Designing a minibinder against an IS110 family transposase

This site on an IS110 family transposase from Bacteroidota poses a double chemical problem. The edge of a β-strand offers backbone groups that need hydrogen-bond partners, while the neighbouring helix presents nonpolar and aromatic side chains that need cover from water. A 76-residue minibinder has to meet both demands in one pose. All structures and binding effects described here are computed, and none is measured.

Target sequence: MIIKYSVGLDVSAADIKACISVIDIEQRVKVQFSKTHSNTKKGLLELYNWIIKSHKSPEIPLVVCMEATGVYHENSAYFY

Starting binder: QSLSRRGQLAIQALRAFAEIVREAEGESAAEFPIERIEFRVSRESEDAEPVLEEAREAAREAGEGRWRFRFVLPLN

Predicted structure:
């Protein structure tokens, strides 16, 4: 049973990498979708709309998490 | 007191995104699709505390009672 949506944001100068995951009642995390958006006002608006569209079960709470640190948990070797 | 480039970018993104969310969800008070925004800083970052403090200021300016901010400093 899914109890939460979590959107992780990895912010850089050019873009924002977003990953939406679901968390179940046993605290297991499963990645659902990911997408890269421009770090611009237009790109952030697209990010917001993408989050709303990806929130398939609106009754389940959704949290956005911004990380202000270096290399993120996604395997950076594949993205750099 | 300079912030790291990553910290500065994250805080700028926090401000801009919060403004977009406020504009999109403004007059519709019945539902808030985004329950809260968490801002996470690694304890390994040299500027972790200044970044968190600046983020709290930005969140205060952006989130006038509409949504919640949580600031996270992972364990060592």
């Amino acid at each position: 049973m899914i109890i939460k949506y979590s959107v992780g944001l990895d912010v850089s100068a050019a873009d924002i990498k977003a990953c939406i995951s679901v968390i179940d009642i046993e605290q297991r995390v499963k990645v659902q979708f990911s997408k890269t958006h421009s770090n611009t006002k237009k790109g952030l608006l697209e990010l917001y709309n993408w989050i709303i569209k990806s929130h398939k079960s609106p009754e389940i709470p959704l949290v956005v998490c911004m990380e202000a640190t270096g290399v993120y948990h996604e395997n950076s070797a594949y993205f750099y | 007191q300079s912030l790291s480039r990553r910290g500065q970018l994250a805080i700028q993104a926090l401000r801009a995104f919060a403004e977009i969310v406020r504009e999109a969800e403004g007059e519709s008070a019945a539902e808030f699709p985004i329950e809260r925004i968490e801002f996470r800083v690694s304890r390994e970052s040299e500027d972790a505390e200044p970044v968190l403090e600046e983020a709290r200021e930005a969140a205060r300016e952006a989130g006038e009672g509409r949504w919640r901010f949580r600031f996270v400093l992972p364990l060592n």

The binder's first strand and the loop before it pair with the target backbone between Leu62 and Ala68. Its first helix lays Phe17 and Ile20 against the target helix around Leu44 and Tyr48. Each trial edits the working design, the best binder so far, and is compared with it.

Trial 1. Ser42Leu is predicted to weaken binding. Ser42, on the binder's first strand, has no lasting contact with the target, whereas leucine reaches target Glu67 and Thr69. Covering these polar residues with a hydrocarbon may cost more in lost hydration than it returns in packing.

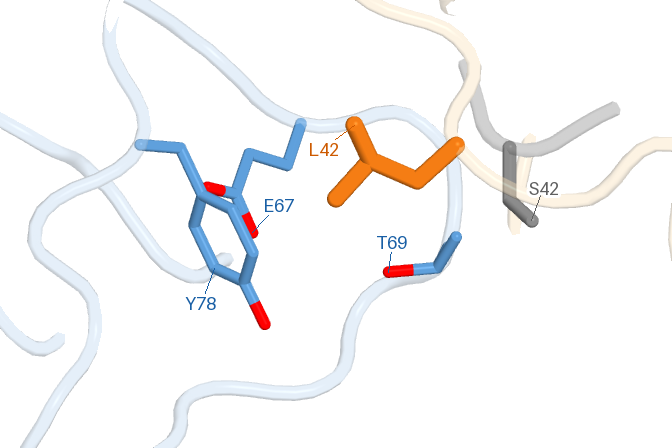
Ser42Leu near target Glu67, Thr69 and Tyr78, with the old side chain gray, the new one orange and target residues blue. Only one of the repeated predictions is pictured each time, with dashes for its possible hydrogen bonds; the text goes by what most predictions agree on, which may be fewer bonds.

Trial 2. Ala24Ile is predicted to be harmless but brings no gain, so alanine stays. This position on the first helix rests against target Tyr48, and the larger side chain finds no further partner.

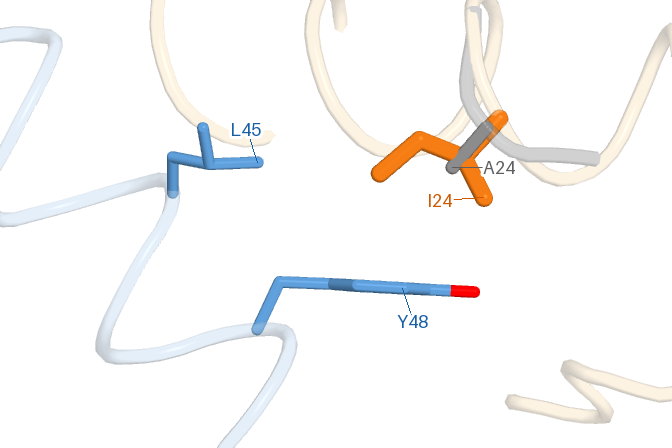
Ala24Ile beside target Leu45 and Tyr48.

Trial 3. With Ala24Val, predicted affinity is essentially unchanged, and the edit is not kept. Valine touches target Tyr48 just as alanine does, which suggests that a methyl group already supplies the useful contact.

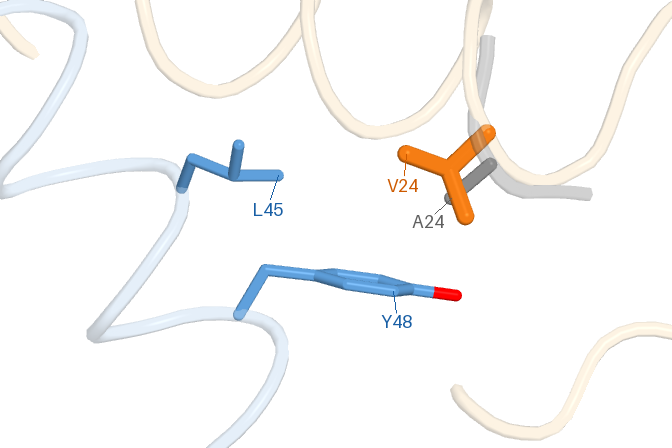
Ala24Val beside target Leu45 and Tyr48.

Trial 4. Arg5Trp + Arg6Ser underperforms in silico. Early in the first helix, Arg5 only grazes target Ala13, and Arg6 brushes target Thr69 and Gly70. Tryptophan now lies against that alanine, and serine hydrogen-bonds to the threonine's backbone. These closer contacts do not explain the loss, and neither edit can be blamed alone.

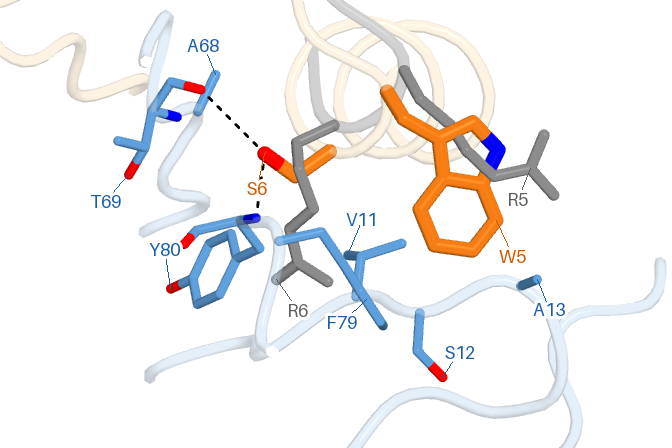
Arg5Trp + Arg6Ser with nearby target residues, including Ser12, Ala13, Ala68 and Thr69.

Trial 5. Phe17His is predicted to impair binding severely. Phe17 extends from the first helix into a cluster of target Leu44, Leu47, Tyr48 and Ile51; with histidine, the binder cannot be placed reliably. The smaller, more polar ring is probably a poor match for such a hydrophobic patch.

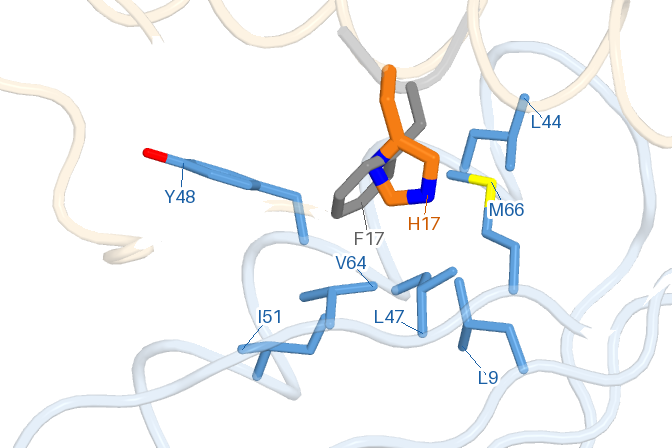
Phe17His among target residues including Leu44, Leu47, Tyr48 and Ile51.

Trial 6. Ile20Tyr lowers predicted affinity. One helical turn beyond Phe17, isoleucine contacts target Leu44, Leu45 and Tyr48. Tyrosine keeps the last two but loses the first, perhaps because a long, flat ring cannot settle where a compact, branched chain fits.

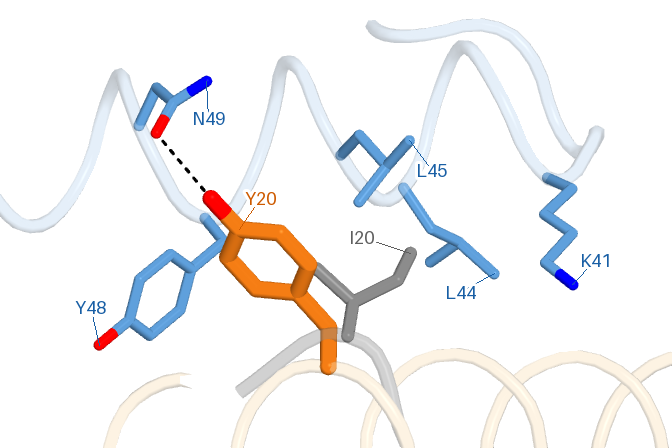
Ile20Tyr facing target Lys41, Leu44, Leu45, Tyr48 and Asn49.

Trial 7. Ala24Tyr + Glu38Thr performs about as well as the working design in silico and is not adopted. Tyrosine retains alanine's contact with target Tyr48. On the first strand, threonine gives up glutamate's contact with target Val63 but still touches target Cys65 and preserves the backbone hydrogen bonds to target Val64 and Met66. Both positions appear tolerant here, although opposing effects could cancel.

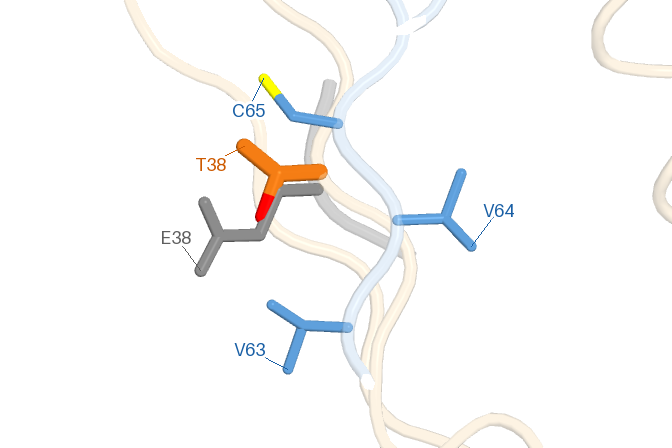
Glu38Thr opposite target Val63, Val64 and Cys65.

Trial 8. Pro33Arg + Arg40Met is predicted to improve binding greatly, and both edits enter the working design. In the loop before the first strand, Arg33 lies against target Ile52, as proline did. On the strand, Met40 retains the contact with target Glu67 and the backbone bonds to target Met66 and Ala68, and adds packing against target Cys65. A flexible, nonpolar thioether plausibly suits that cysteine, but this trial cannot divide the credit between the edits.

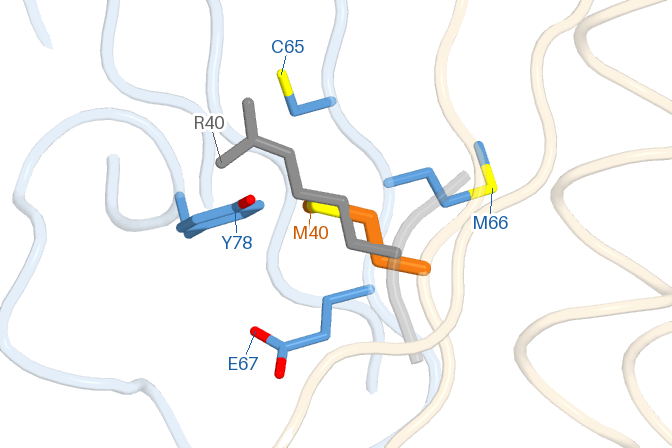
Arg40Met near target Cys65, Met66, Glu67 and Tyr78.

Trial 9. Met40Arg, a reversal of one of those edits, is predicted to be harmful. The backbone bonds survive, but packing against target Cys65 and Glu67 disappears. Because binder Arg33 remains, the comparison isolates a contribution from methionine, probably through its fit against the target strand.

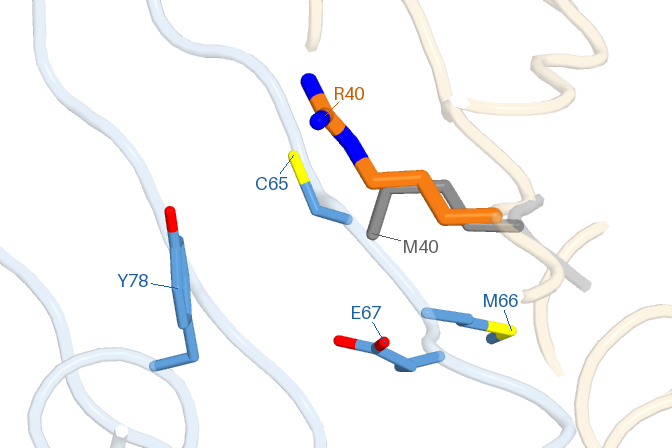
Met40Arg near target Cys65, Met66, Glu67 and Tyr78.

Trial 10. For Ile20Tyr + Ser42Leu, predicted affinity is far lower. In the working design, Ile20 meets target Leu44, Leu45 and Tyr48, and Ser42 now touches target Thr69. The edited binder has no dependable pose from which to read contacts. Each edit was unfavorable alone in the starting design, so their penalties may be accumulating.

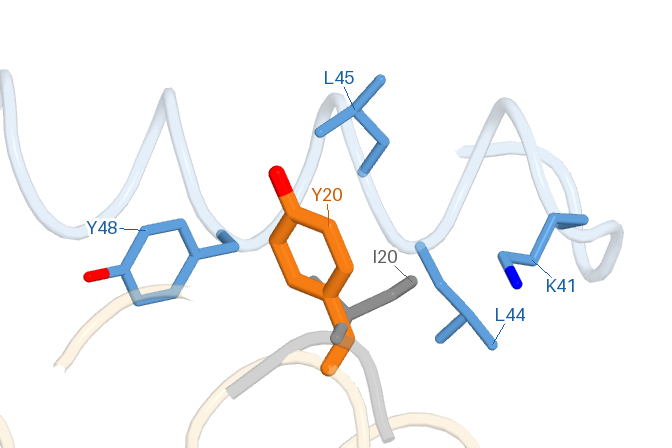
Ile20Tyr facing target Lys41, Leu44, Leu45 and Tyr48.

Trial 11. Arg33Ile + Ile37Val underperforms by a wide margin in silico. Loop position 33 leaves target Ile52, strand position 37 leaves target Val64, and the binder shifts. Its Ala10, Phe17 and Ile34 lose target Ala68, Ile51 and Tyr48, respectively. Binder Arg66 instead meets target His55, and binder Trp67 meets target Tyr48 and Ile51, apparently without making up the loss. Either edit could be responsible.

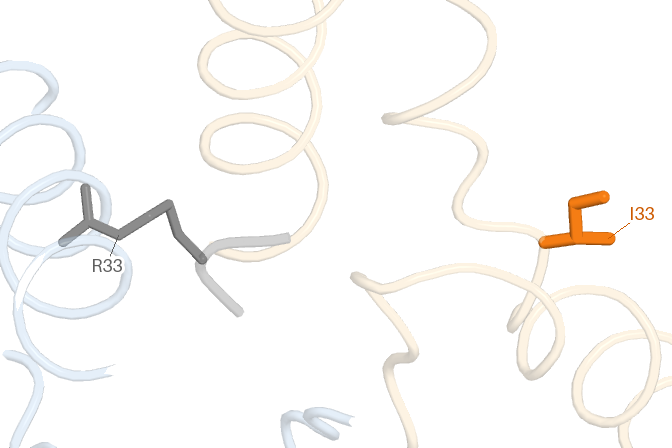
Arg33Ile, with the old binder laid onto the new pose and no target residue close enough to draw.

Trial 12. Arg33Ile alone is predicted to weaken binding sharply. Contact with target Ile52 again vanishes and the pose moves. Binder Ile34 comes away from target Tyr48, Leu62 and Val64, while binder Trp67 settles against target Tyr48, Ile51 and Val64. This edit is therefore enough to disrupt the modelled interface. Since both proline and arginine support the original pose, the trouble may lie in how a β-branched residue shapes the loop.

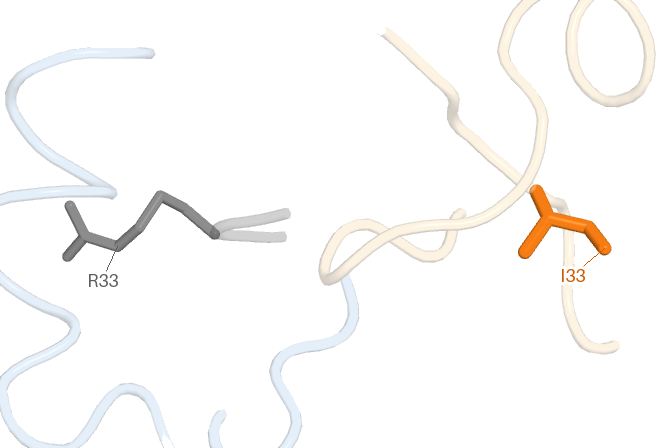
The single edit Arg33Ile, with the old binder superimposed on the new pose and no target residue within drawing range.

Trial 13. Arg36Phe is predicted to be very harmful. At the start of the first strand, Arg36 packs against target Val63 and makes a backbone bond to target Val64, although it sits near the like charge of target Lys4. Phenylalanine holds no steady contact, and the pose shifts. Binder Arg33 loses target Ile52 and binder Ile34 loses target Tyr48 and Leu62, while binder Arg6 bonds to the backbone of target Val11 and binder Trp67 moves onto the target helix. An aromatic ring here may be hard to accommodate in the paired strand.

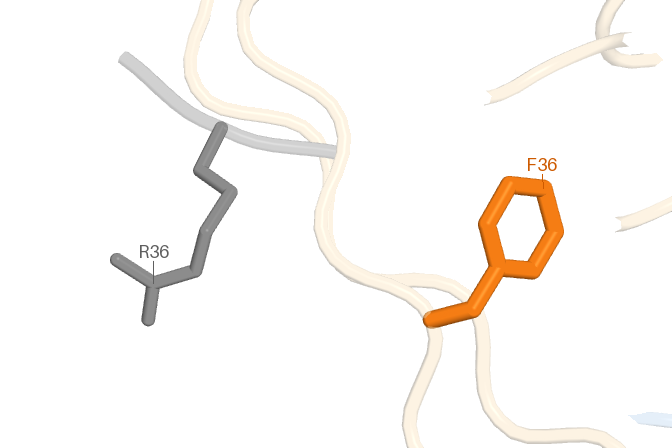
Arg36Phe, with the old binder laid onto the new pose and no target residue near enough to show.

Trial 14. Leu9Ile is predicted to strengthen binding and is carried forward. On the first helix, both isomers touch target Ser12 and Ala13; elsewhere, binder Phe17 loses its contact with target Ile51. Branching nearer the backbone may fit this target loop more closely, but the contacts themselves do not account for the gain.

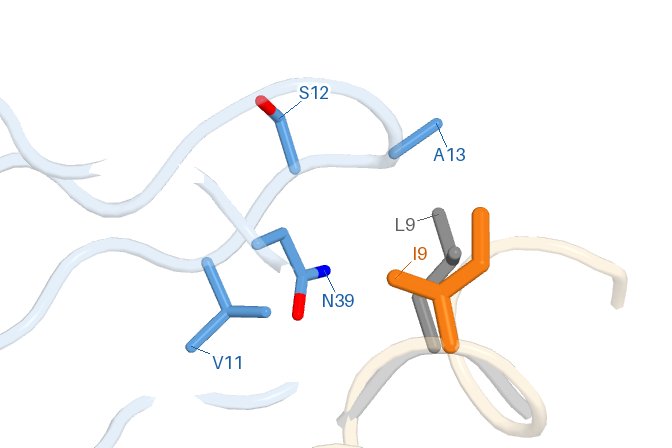
Leu9Ile beside target Val11, Ser12, Ala13 and Asn39.

Trial 15. Ala24Ile, applied to the current working design, is predicted to impair binding. Position 24 still touches target Tyr48. Binder Leu14 gains a contact with target Met66 as binder Trp67 loses one, and binder Met40 picks up target Glu67. These exchanges offer no clear cause, but the result shows that an edit neutral in one background can be costly in another.

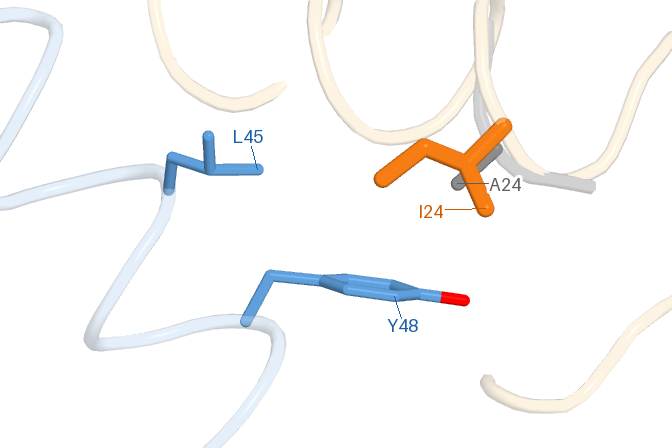
Ala24Ile next to target Leu45 and Tyr48.

Trial 16. Arg36Glu gives much lower predicted affinity. Glutamate keeps the packing with target Val63 and the backbone bond to target Val64, and it removes the like-charge pairing with target Lys4. Elsewhere, binder Ile9 loses target Ser12, and binder Leu14 replaces Trp67 against target Met66. The local contacts do not explain so large a loss, and they show that an apparent charge clash can be a poor guide to editing.

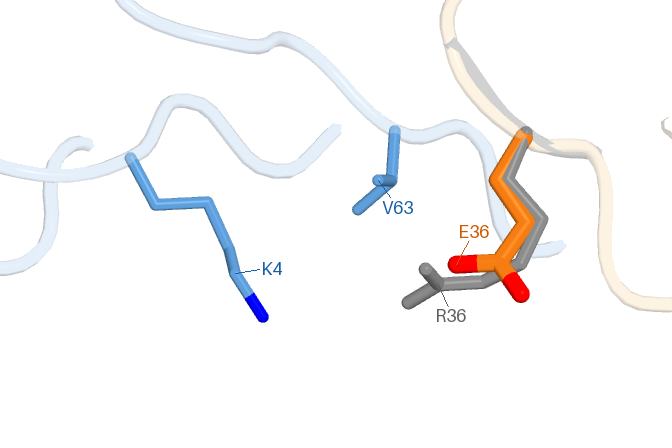
Arg36Glu near target Lys4 and Val63.

Trial 17. Glu35Ser underperforms the working design in silico. This loop residue makes a backbone hydrogen bond to target Leu62 with either side chain, so the contacts leave the result unexplained. Glutamate may contribute through its charge or its influence on loop shape.

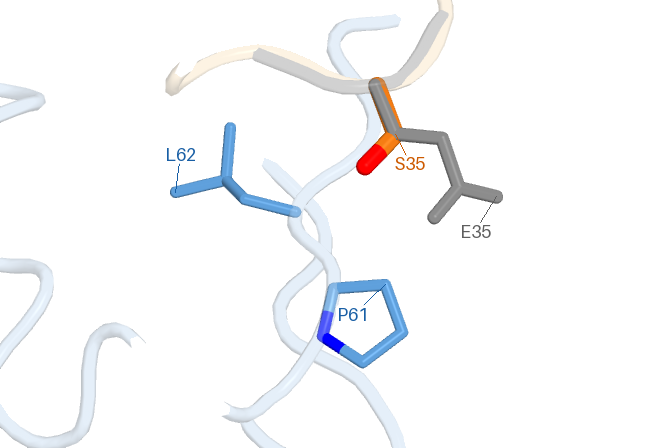
Glu35Ser beside target Pro61 and Leu62.

Trial 18. Glu35Ser + Met40Arg is predicted to be harmful. Serine retains the backbone bond to target Leu62. Arginine keeps methionine's contact with target Cys65 and adds packing and a salt bridge with target Glu67, but while the backbone bond to target Met66 holds, that to target Ala68 is lost. Each edit has also underperformed alone, and the new ion pair does not rescue the combination.

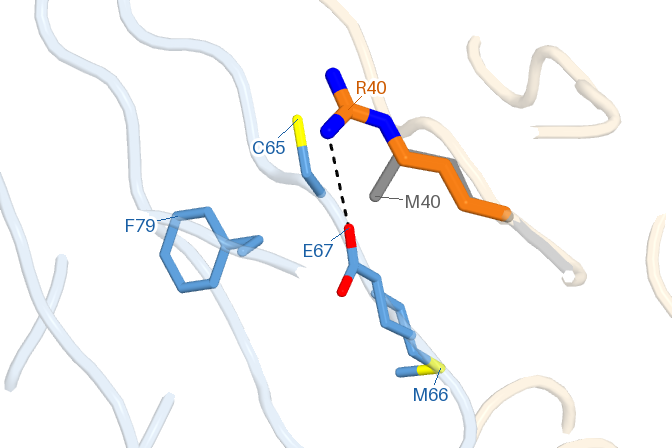
Met40Arg near target Cys65, Met66, Glu67 and Phe79.

Trial 19. Ile20Val is predicted to weaken binding. Valine still reaches target Leu44, Leu45 and Tyr48, and binder Phe17 and Arg70 gain contacts with target Met66 and Tyr80, respectively. With one carbon fewer, valine may fill the space less completely. Taken with the tyrosine result, this suggests a narrow preference for size and shape.

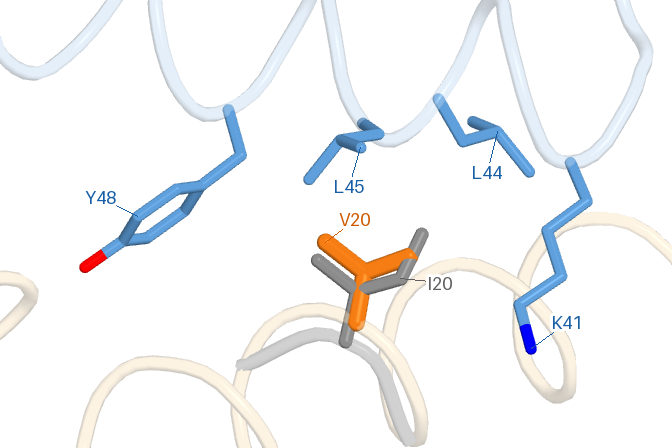
Ile20Val facing target Lys41, Leu44, Leu45 and Tyr48.

The best design overall carries Leu9Ile + Pro33Arg + Arg40Met. It outperforms the starting binder by a large margin in silico, and its interface is predicted with confidence.

Final binder: QSLSRRGQIAIQALRAFAEIVREAEGESAAEFRIERIEFMVSRESEDAEPVLEEAREAAREAGEGRWRFRFVLPLN

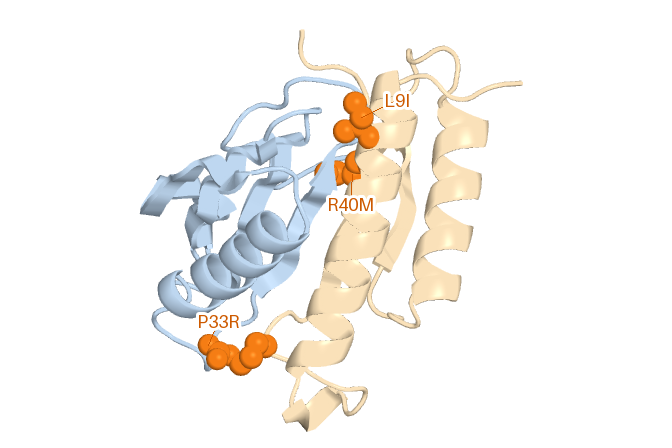
The whole final complex, with the target pale blue, the binder pale orange and the side chains changed by Leu9Ile + Pro33Arg + Arg40Met as orange spheres.

For this target, the predictions favor a binder that combines strand pairing with closely fitted nonpolar packing. Binder positions 35, 36, 38 and 40 supply backbone bonds along the target's edge from Leu62 to Ala68, with binder Ile34, Ile37 and Phe39 packing alongside. On the binder's helix, the favored residues are a hydrophobic phenylalanine at 17 and a medium-sized, branched isoleucine at 20, both facing target Leu44 and Tyr48, and isoleucine at 9 against target Ser12 and Ala13. Alanine is sufficient at 24.

Along the binder's loop and strand, the predictions favor flexible, nonpolar methionine at 40 beside target Cys65, long, charged arginines at 33 and 36, glutamate at 35 and a small, polar serine at 42. They argue against histidine at 17, tyrosine or valine at 20, isoleucine at 33, phenylalanine or glutamate at 36, and leucine at 42. They also disfavor new contacts bought at the expense of the loop's packing and the strand's pairing.